# Mutating an antibody Fv against a phage head-tail adapter protein

The binder covered a surface of strands and adjoining loops on a phage head-tail adapter protein from Clostridia. All structures and binding effects here were computed, not measured.

Target: MLFKDTIELVSVITTKDEDGFPVTTEIKRQVFADKKSVRQSEFYQAALQNINLELMFDVRTVDYQEEKLLDYEGKRYKIVRTYDKDGEMTELICSRLESW

Starting Fv: VH: QVQLVQSGGEVKKPGASVKVSCKASGYTFTDYLISWVRQAPGQGLEWMGWINPNSGFTNYEQKFQGRVTMTTDTSTGTAYMELRSLTSDDTAVYYCARDIVPSDPGYPNALLGVWGQGTTVTVSS VL: DIQLTQSPDSLAVSLGERATINCKSSQSLDDVYVNDNLLAWYQQKPGQPPKLLIYWASKRFSGVPDRFSGSGSGTDFTLTISSLQAEDVAVYYCQQGLSKTVTFGGGTKVDIK

Predicted structure:
């Protein structure tokens, strides 16, 4: 299978500074991905739950470590749902996070 | 240690303005938002707005739009809040407060971690 | 606007007993970036500024006694004082930070019965 895109899977670790306040550090891992449009049935079901889906990605299951965020083309997405398609591929169902 | 020290109490007449200062120490002043919060006697906490000392951008609560100006002096690490056209309803203790995390577009967090000691402003005729 | 409703408005608790304070948000405070809820709890004693007790719904701030705990997620949050001490007489506030517009709960006064 040929992947046409890359994404950055984002996780955040939290430590404390010397005054006891939280400090966050992003960990980004670039992985190969295949970009897909949200299927009409999934978009319809998400709309019934008031969830605005935007994109889907296929990644190798071994490349996915249950991250909740990803970056693609300078935009950040929330991973709303995942599907294990066949033990080798995982489908990531994404909605866009608005920038601040 | 992170510390916010505010200017002393003030007595004002209706129609006047007040400018409260908040001197920050123990951290990089430009890295964190400063919020201003007030508390009328016997009442709860009321957020007035914040300022980003790095950019100078402000976000004011709608009730105070047009009457409040928040500024900073980065050379001294001091934040200021000026409230104009005072009425007796503005009698309160005014606090400055710093966020728990640095200001960053990826941080939607506006939780307040460090508070100044408060400045009592009394508006009476 | 995110509204926070605290309950009760006041409560009286015997020394050494449990005090429970609730805060309900008009919308979810869950945040995927920090993987937690953007809610804080404050203690305020007469004549003093508020002091941070709990951040991110359940994280105890440095120096806060372990009898203070926060719990809840989404829209429903609880501050618990497991064994009330005399120095815990205060007003307690919840605060949300999800948007760049800060909102406080109305406060809960805790007294000794």
């Amino acid at each position: 299978m040929l992947f046409k895109d890359t994404i950055e899977l984002v996780s955040v670790i939290t430590t404390k500074d010397e005054d006891g306040f939280p400090v966050t550090t992003e960990i980004k891992r670039q992985v190969f991905a295949d970009k897909k449009s949200v299927r009409q049935s999934e978009f319809y079901q998400a709309a019934l739950q008031n969830i605005n889906l935007e994109l889907m990605f296929d990644v190798r299951t071994v490349d996915y470590q249950e991250e909740k965020l990803l970056d693609y083309e300078g935009k950040r997405y929330k991973i709303v749902r995942t599907y294990d398609k066949d033990g080798e591929m995982t489908e990531l169902i994404c909605s866009r996070l608005e920038s601040w | 240690q992170v510390q916010l020290v505010q200017s002393g109490g003030e007595v004002k007449k209706p129609g006047a303005s007040v400018k409260v200062s908040c001197k920050a120490s123990g951290y990089t002043f430009t890295d964190y938002l400063i919020s201003w919060v007030r508390q009328a006697p016997g009442q709860g906490l009321e957020w007035m707005g914040w300022i980003n000392p790095n950019s100078g951008f402000t976000n004011y609560e709608q009730k105070f739009q047009g009457r409040v100006t928040m500024t900073t002096d980065t050379s001294t690490g001091t934040a200021y809040m000026e409230l104009r056209s005072l009425t007796s309803d503005d009698t309160a203790v005014y606090y400055c407060a710093r966020d728990i995390v640095p200001s960053d577009p990826g941080y939607p967090n506006a939780l307040l971690g460090v508070w100044g000691q408060g400045t009592t402003v009394t508006v009476s005729s | 606007d995110i509204q926070l409703t605290q309950s009760p408005d006041s409560l009286a608790v015997s020394l050494g007993e449990r005090a429970t304070i609730n805060c309900k948000s008009s919308q979810s405070l869950d945040d995927v970036y920090v993987n937690d809820n953007l809610l804080a709890w404050y203690q305020q004693k007469p004549g003093q500024p508020p002091k941070l007790l709990i951040y991110w719904a359940s994280k105890r701030f440095s120096g806060v006694p372990d009898r203070f705990s926060g719990s809840g997620s989404g829209t429903d949050f609880t501050l618990t004082i497991s064994s009330l001490q005399a120095e815990d007489v205060a007003v307690y506030y919840c605060q949300q930070g999800l948007s760049k517009t800060v909102t406080f709960g109305g406060g809960t006064k805790v007294d000794i019965k």

Numbering runs sequentially along each chain, and binder residues are marked heavy or light. Initially, CDR-H3 and the CDR-L2 region lay against target F21 and P22, CDR-L1 reached target E26 and K68, and both chains touched target W100.

## Variant 1

Heavy P108->L (CDR-H3) and light K100->R (CDR-L3) replaced residues that rested on target W100. Binding probably persisted about unchanged, and the starting design remained the running best.

The leucine made no stable contact and the arginine only grazed target S99, so the original contacts may have contributed little at this stage.

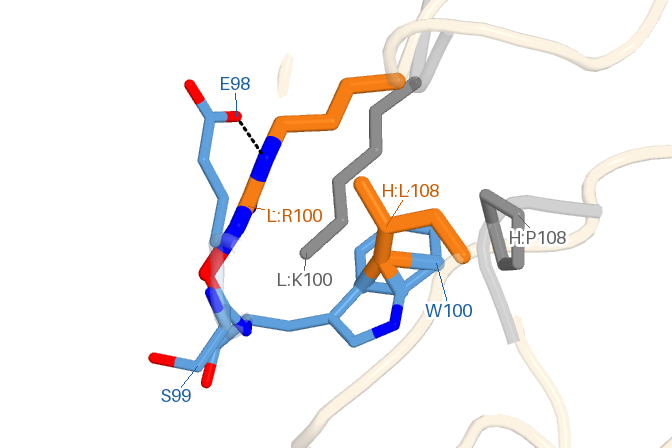
Light K100->R and heavy P108->L near target E98, S99 and W100, with the old binder laid onto the new pose (old side chains gray, new orange, target blue). Each close-up shows one of several predicted models, with close polar atoms joined by dashes; the text follows the consensus of the predictions, so the two can differ.

## Variant 2

This variant combined heavy Y107->L and P108->A with light Y55->G and K100->N. Heavy Y107 had no stable contact, heavy P108 and light K100 touched target W100, and light Y55, in the framework, lay against target P22. By the model's reckoning, it was a far weaker binder than the running best.

No reliable pose emerged. Removing the ring beside target P22 may have hurt, but no mutation was isolated.

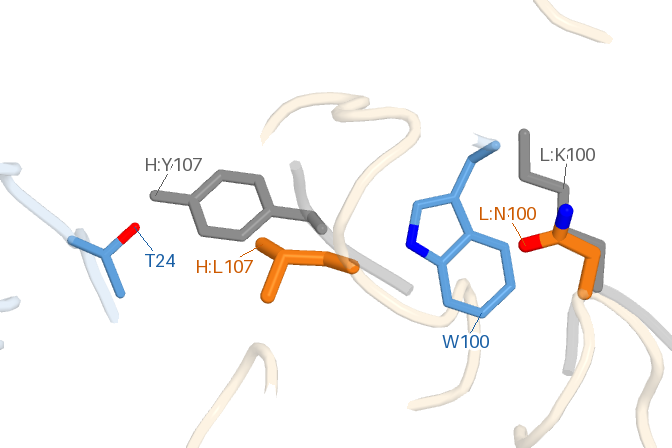
Light K100->N and heavy Y107->L near target T24 and W100, laid onto the earlier pose.

## Variant 3

Heavy I100->L, G106->Y and Y107->L all fell in CDR-H3, where only the isoleucine had stable contacts, with target F21 and P22. The set was predicted to be strongly affinity-enhancing and became the running best.

Heavy L100 kept those contacts, heavy L107 brushed target W100, and heavy Y106 settled against target R76, L97, E98 and S99. A ring covering surface that glycine could not reach is a plausible explanation, though the three share the credit. Heavy D104 also came close to target E26.

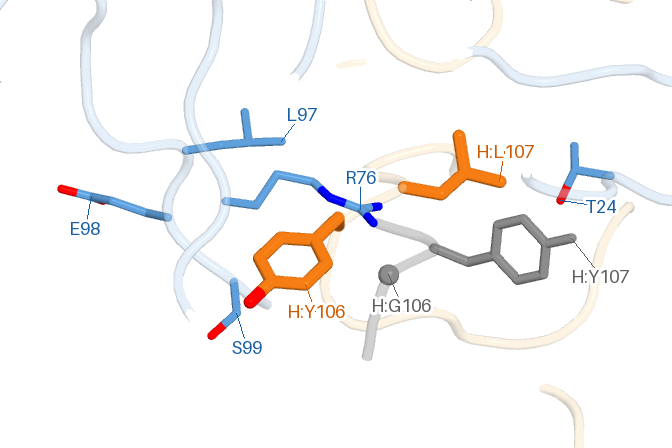
Heavy G106->Y and Y107->L with target T24, R76, L97, E98 and S99.

## Variant 4

Heavy Y32->E (CDR-H1), A110->N and G113->D (CDR-H3) came together. The tyrosine had grazed target D17, the glycine had grazed target F21, and the alanine had no stable contact. Following these mutations, the target was expected to be bound far worse.

The complex could not be placed reliably. Carboxylates beside an aspartate and a hydrophobic ring may both have been unwelcome.

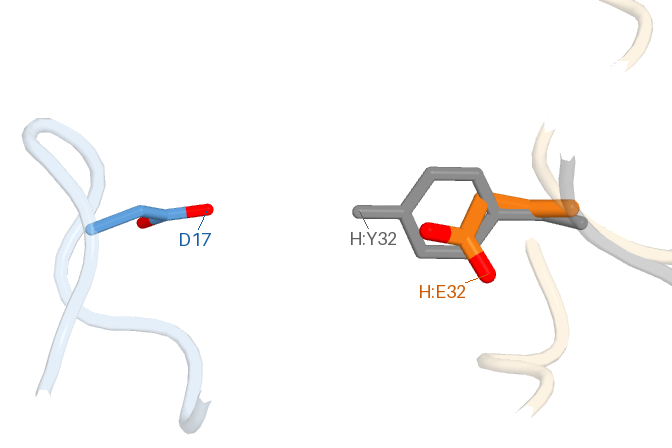
Heavy Y32->E beside target D17, laid onto the earlier pose.

## Variant 5

Light Y33->H altered a CDR-L1 tyrosine that touched target V12, T24, E26 and L69 and hydrogen-bonded to E26. Binding probably deteriorated.

Histidine kept only the contact with target L69. The shorter side chain presumably could not both cover the strands and reach the glutamate.

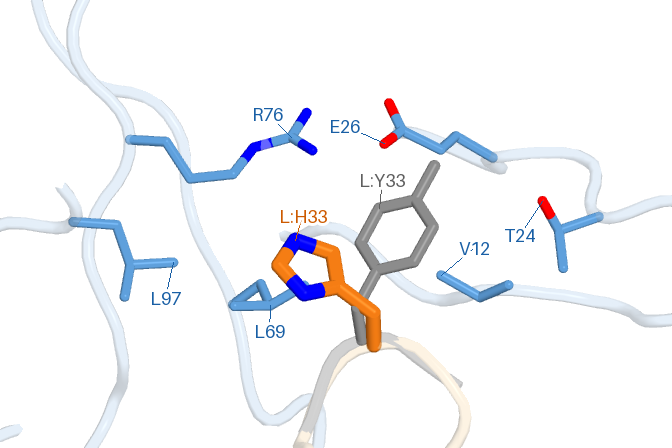
Light Y33->H with target V12, T24, E26 and L69.

## Variant 6

Heavy L100->I, V101->T, P105->Y and Y106->T reworked CDR-H3. The leucine had touched target F21 and P22, the valine P22, and the tyrosine R76 and L97 through S99, while the proline's backbone hydrogen-bonded to that of target W100. The model rated this a far weaker binder.

It found no dependable pose. Losing the heavy Y106 ring is one suspect among several.

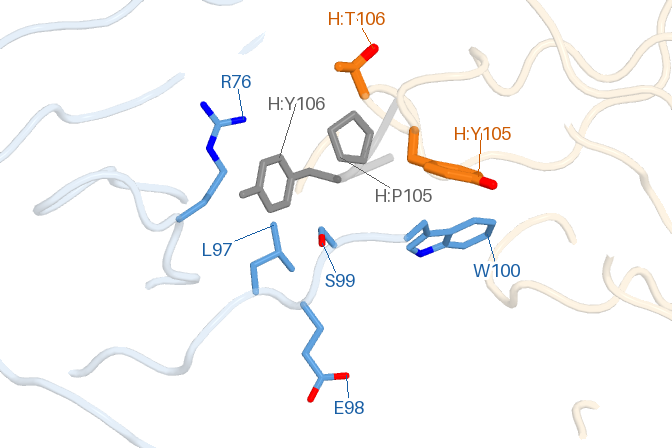
Heavy Y106->T and P105->Y near target R76, L97, S99 and W100, laid onto the earlier pose.

## Variant 7

Heavy D104->N changed the aspartate lying near target E26. The mutation was predicted to be affinity-enhancing and joined the running best.

Asparagine only brushed target T24 and E26, and heavy Y106 lost its contact with target E98. The gain therefore likely came from relieving repulsion: an amide keeps roughly the shape of a carboxylate without its charge.

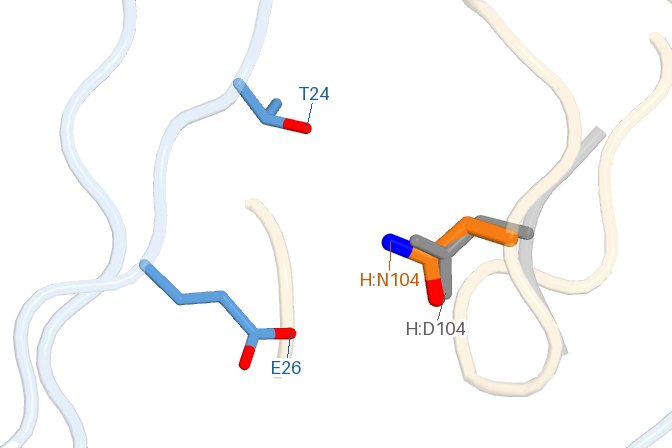
Heavy D104->N beside target T24 and E26.

## Variant 8

Heavy V101->T swapped a methyl for a hydroxyl on a residue touching target P22. The target was then expected to be bound worse than by the running best.

Threonine made no stable contact, and heavy L111 met target P22 instead. Heavy V2 and V114 left target F21, and light N35 stopped packing against target K68. In this version of the loop, the added polarity may have unsettled the hydrophobic fit.

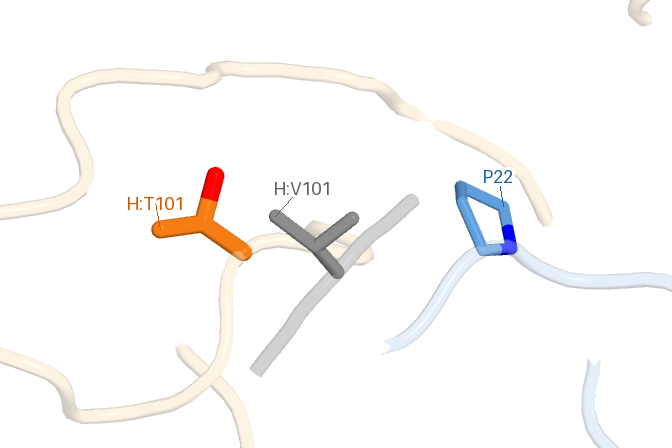
Heavy V101->T beside target P22.

## Variant 9

Light Y33->F removed the hydroxyl bonded to target E26, and light Y55->G removed a ring lying on target P22. Binding probably deteriorated sharply.

No trustworthy pose remained. Either loss could have been responsible, although light Y55->G also appeared in variant 2, which fared similarly.

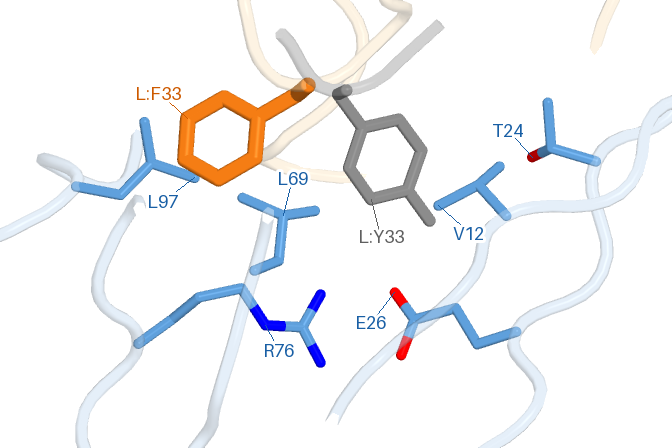
Light Y33->F near target V12, T24, E26 and L69, laid onto the earlier pose.

## Variant 10

Heavy Y106->N and light Y33->E replaced the tyrosines covering target R76, L97 and S99 and target V12, T24, E26 and L69, respectively. By the model's reckoning, this was a much weaker binder.

The pose was uncertain. Two broad aromatic surfaces were gone, and the new glutamate may have repelled target E26.

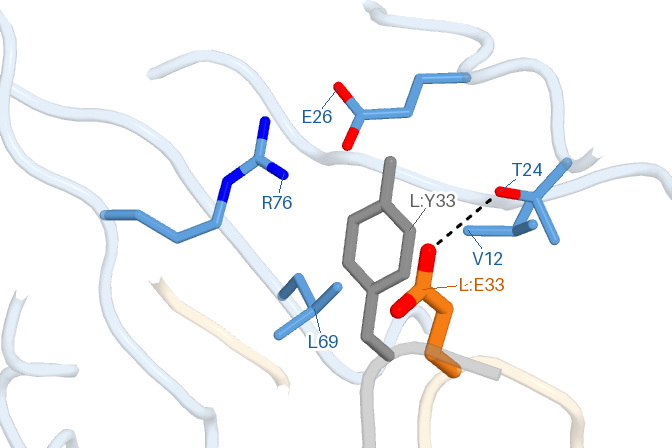
Light Y33->E with target V12, T24, E26 and L69.

## Variant 11

Heavy P105->E changed the proline whose backbone bonded to target W100. It was classed as strongly affinity-reducing in the prediction.

Glutamate kept that bond and touched target S99, while heavy V2 lost target F21 and light V32 lost target K68. These shifts hardly explain so large a drop. Perhaps this version of the loop relied on proline's rigidity.

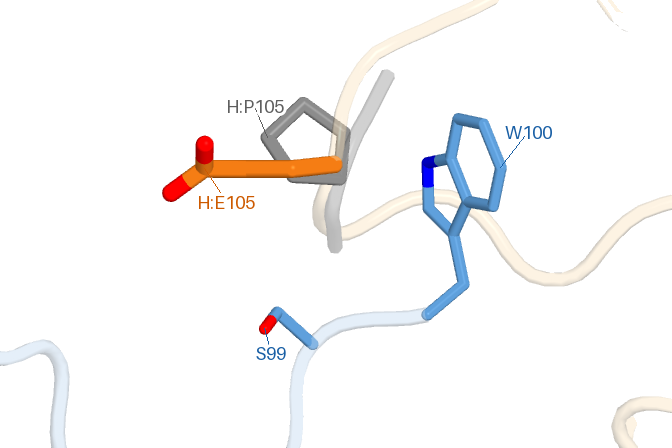
Heavy P105->E with target S99 and W100.

## Variant 12

Heavy Y106->D and light Y33->V again replaced the tyrosines against target R76, L97 and S99 and around target E26. Far poorer binding was expected to follow.

No convincing pose was found. Although aspartate could in principle pair with target R76, neither small replacement was likely to cover what a ring had.

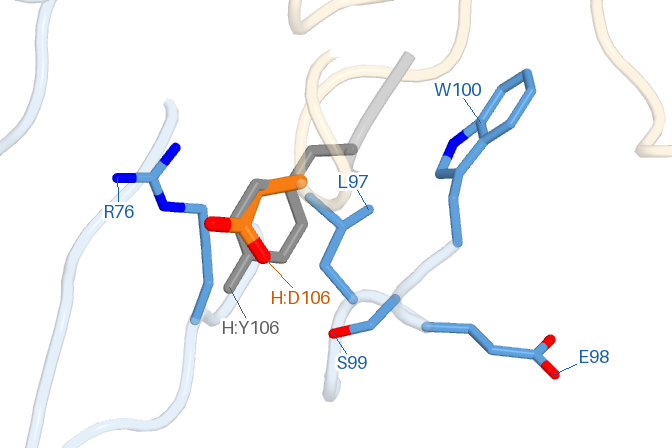
Heavy Y106->D with target R76, L97, E98, S99 and W100.

## Variant 13

Heavy V101->T, S103->Y and P105->E came with light D30->Y in CDR-L1. The valine had touched target P22 and the proline had bonded to target W100, while the serine and aspartate had no stable contacts. Binding probably improved, making this the running best.

Heavy Y103 hydrogen-bonded to the backbone of target W100, heavy E105 kept its backbone bond and touched target S99, and heavy T101 now held target P22. Light Y30 grazed target K68, which lost its hydrogen bond to light N35.

Heavy V101->T and P105->E had each been predicted to hurt alone. One or both tyrosines may have compensated for them or changed how the loop sat.

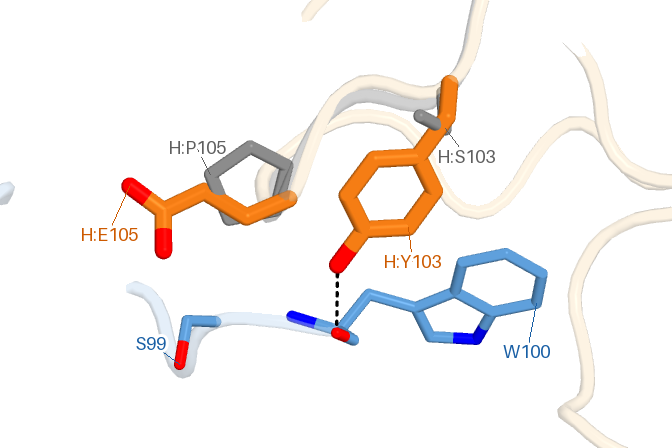
Heavy P105->E and S103->Y with target S99 and W100.

## Variant 14

Heavy A110->L and light D36->E (CDR-L1) altered residues without stable target contacts. The model judged the variant a stronger binder, and both mutations were carried forward.

Heavy L110 and Y103 now packed against target W100, and heavy N104 gained a backbone hydrogen bond to it. Light E36 still made no stable contact. Tighter enclosure of the tryptophan is the likelier explanation, though neither mutation was tried alone.

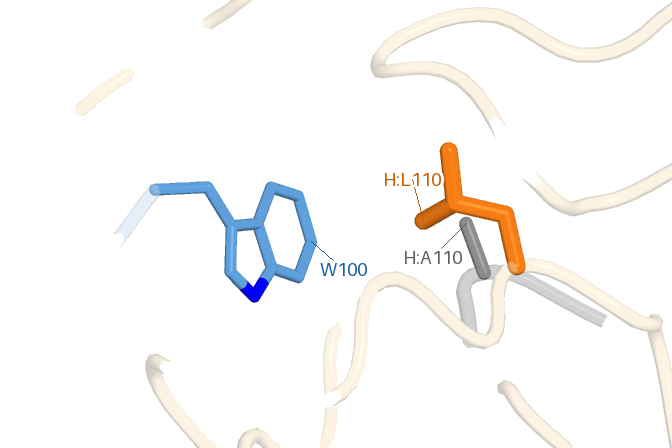
Heavy A110->L beside target W100.

## Variant 15

Heavy G113->F put a ring where glycine had skimmed target F21. The prediction marked it as strongly affinity-reducing.

The phenylalanine reached target F21, but heavy L100 and V114 both lost it. The bulk apparently displaced neighbors that already fitted.

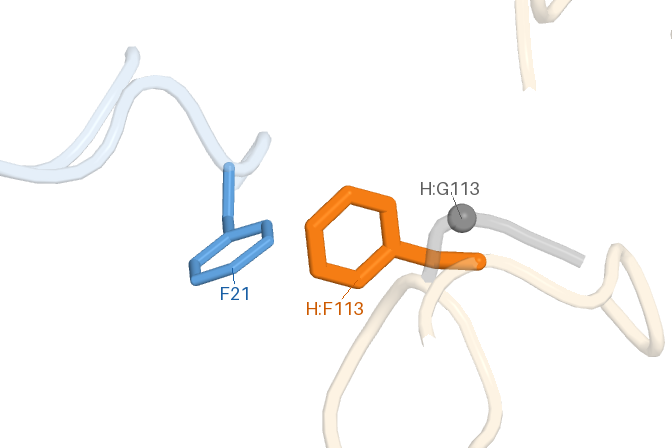
Heavy G113->F beside target F21.

## Variant 16

Heavy L110->Y changed a residue on target W100, and light V32->M changed one touching target K68, L69 and K78. The target was expected to be bound much worse.

The tyrosine only grazed target W100, and the methionine kept only target K68. New contacts appeared, including heavy F57 on target W100, but heavy N104, E105 and L107 lost their backbone hydrogen bonds to that residue. The larger side chains may have pushed the loops out of position.

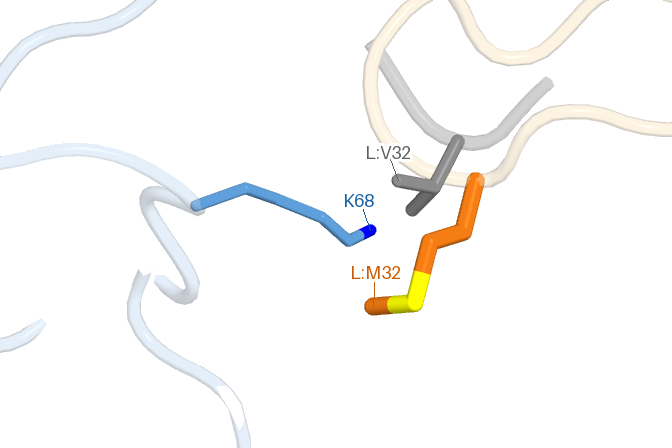
Light V32->M beside target K68, with the old binder laid onto the new pose.

## Variant 17

Heavy N104->D and G113->R replaced an asparagine with a backbone bond to target W100 and the glycine beside target F21. Binding probably deteriorated greatly.

There was no reliable pose. The aspartate presumably restored repulsion with target E26, while arginine may have crowded target F21.

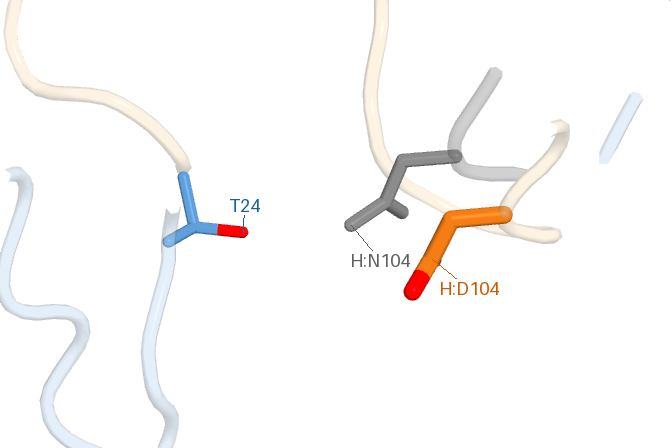
Heavy N104->D near target T24, laid onto the earlier pose.

## The best design and what the target wants

Variant 14 was best overall, with a confidently modelled interface and far better predicted binding than the start. It carried heavy I100->L, V101->T, S103->Y, D104->N, P105->E, G106->Y, Y107->L and A110->L, plus light D30->Y and D36->E.

Final Fv: VH: QVQLVQSGGEVKKPGASVKVSCKASGYTFTDYLISWVRQAPGQGLEWMGWINPNSGFTNYEQKFQGRVTMTTDTSTGTAYMELRSLTSDDTAVYYCARDLTPYNEYLPNLLLGVWGQGTTVTVSS VL: DIQLTQSPDSLAVSLGERATINCKSSQSLYDVYVNENLLAWYQQKPGQPPKLLIYWASKRFSGVPDRFSGSGSGTDFTLTISSLQAEDVAVYYCQQGLSKTVTFGGGTKVDIK

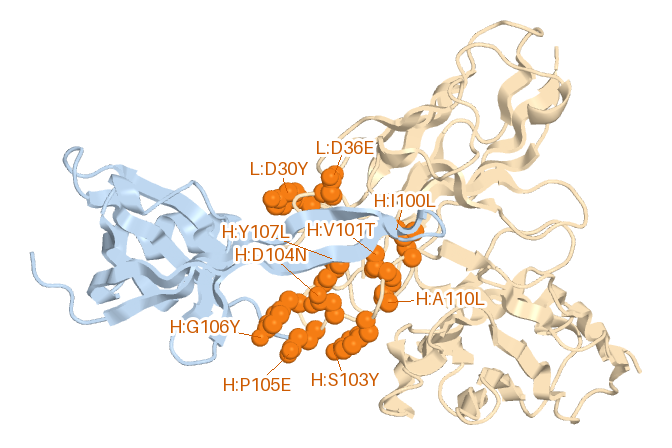
The final complex, with the target pale blue, the binder pale orange and side chains that differ from the start as orange spheres.

The predictions favored enclosing target W100 with aromatic and aliphatic side chains, including heavy L33, W50, Y103, P108 and L110, backed by CDR-H3 backbone hydrogen bonds. They favored tyrosine at heavy 106, over target R76 and L97, and at light 33, where it covered the strands and bonded to target E26. Target F21 and P22 suited hydrophobic partners such as heavy L100 and V114 and light Y55, W56 and F61.

The predictions argued against negative charge near target E26, so heavy 104 was best left neutral. They also disfavored shrinking the contacting tyrosines, replacing heavy G113, and enlarging heavy L110 and light V32 together. Heavy T101 and E105 were favored only in combination with heavy Y103 and light Y30.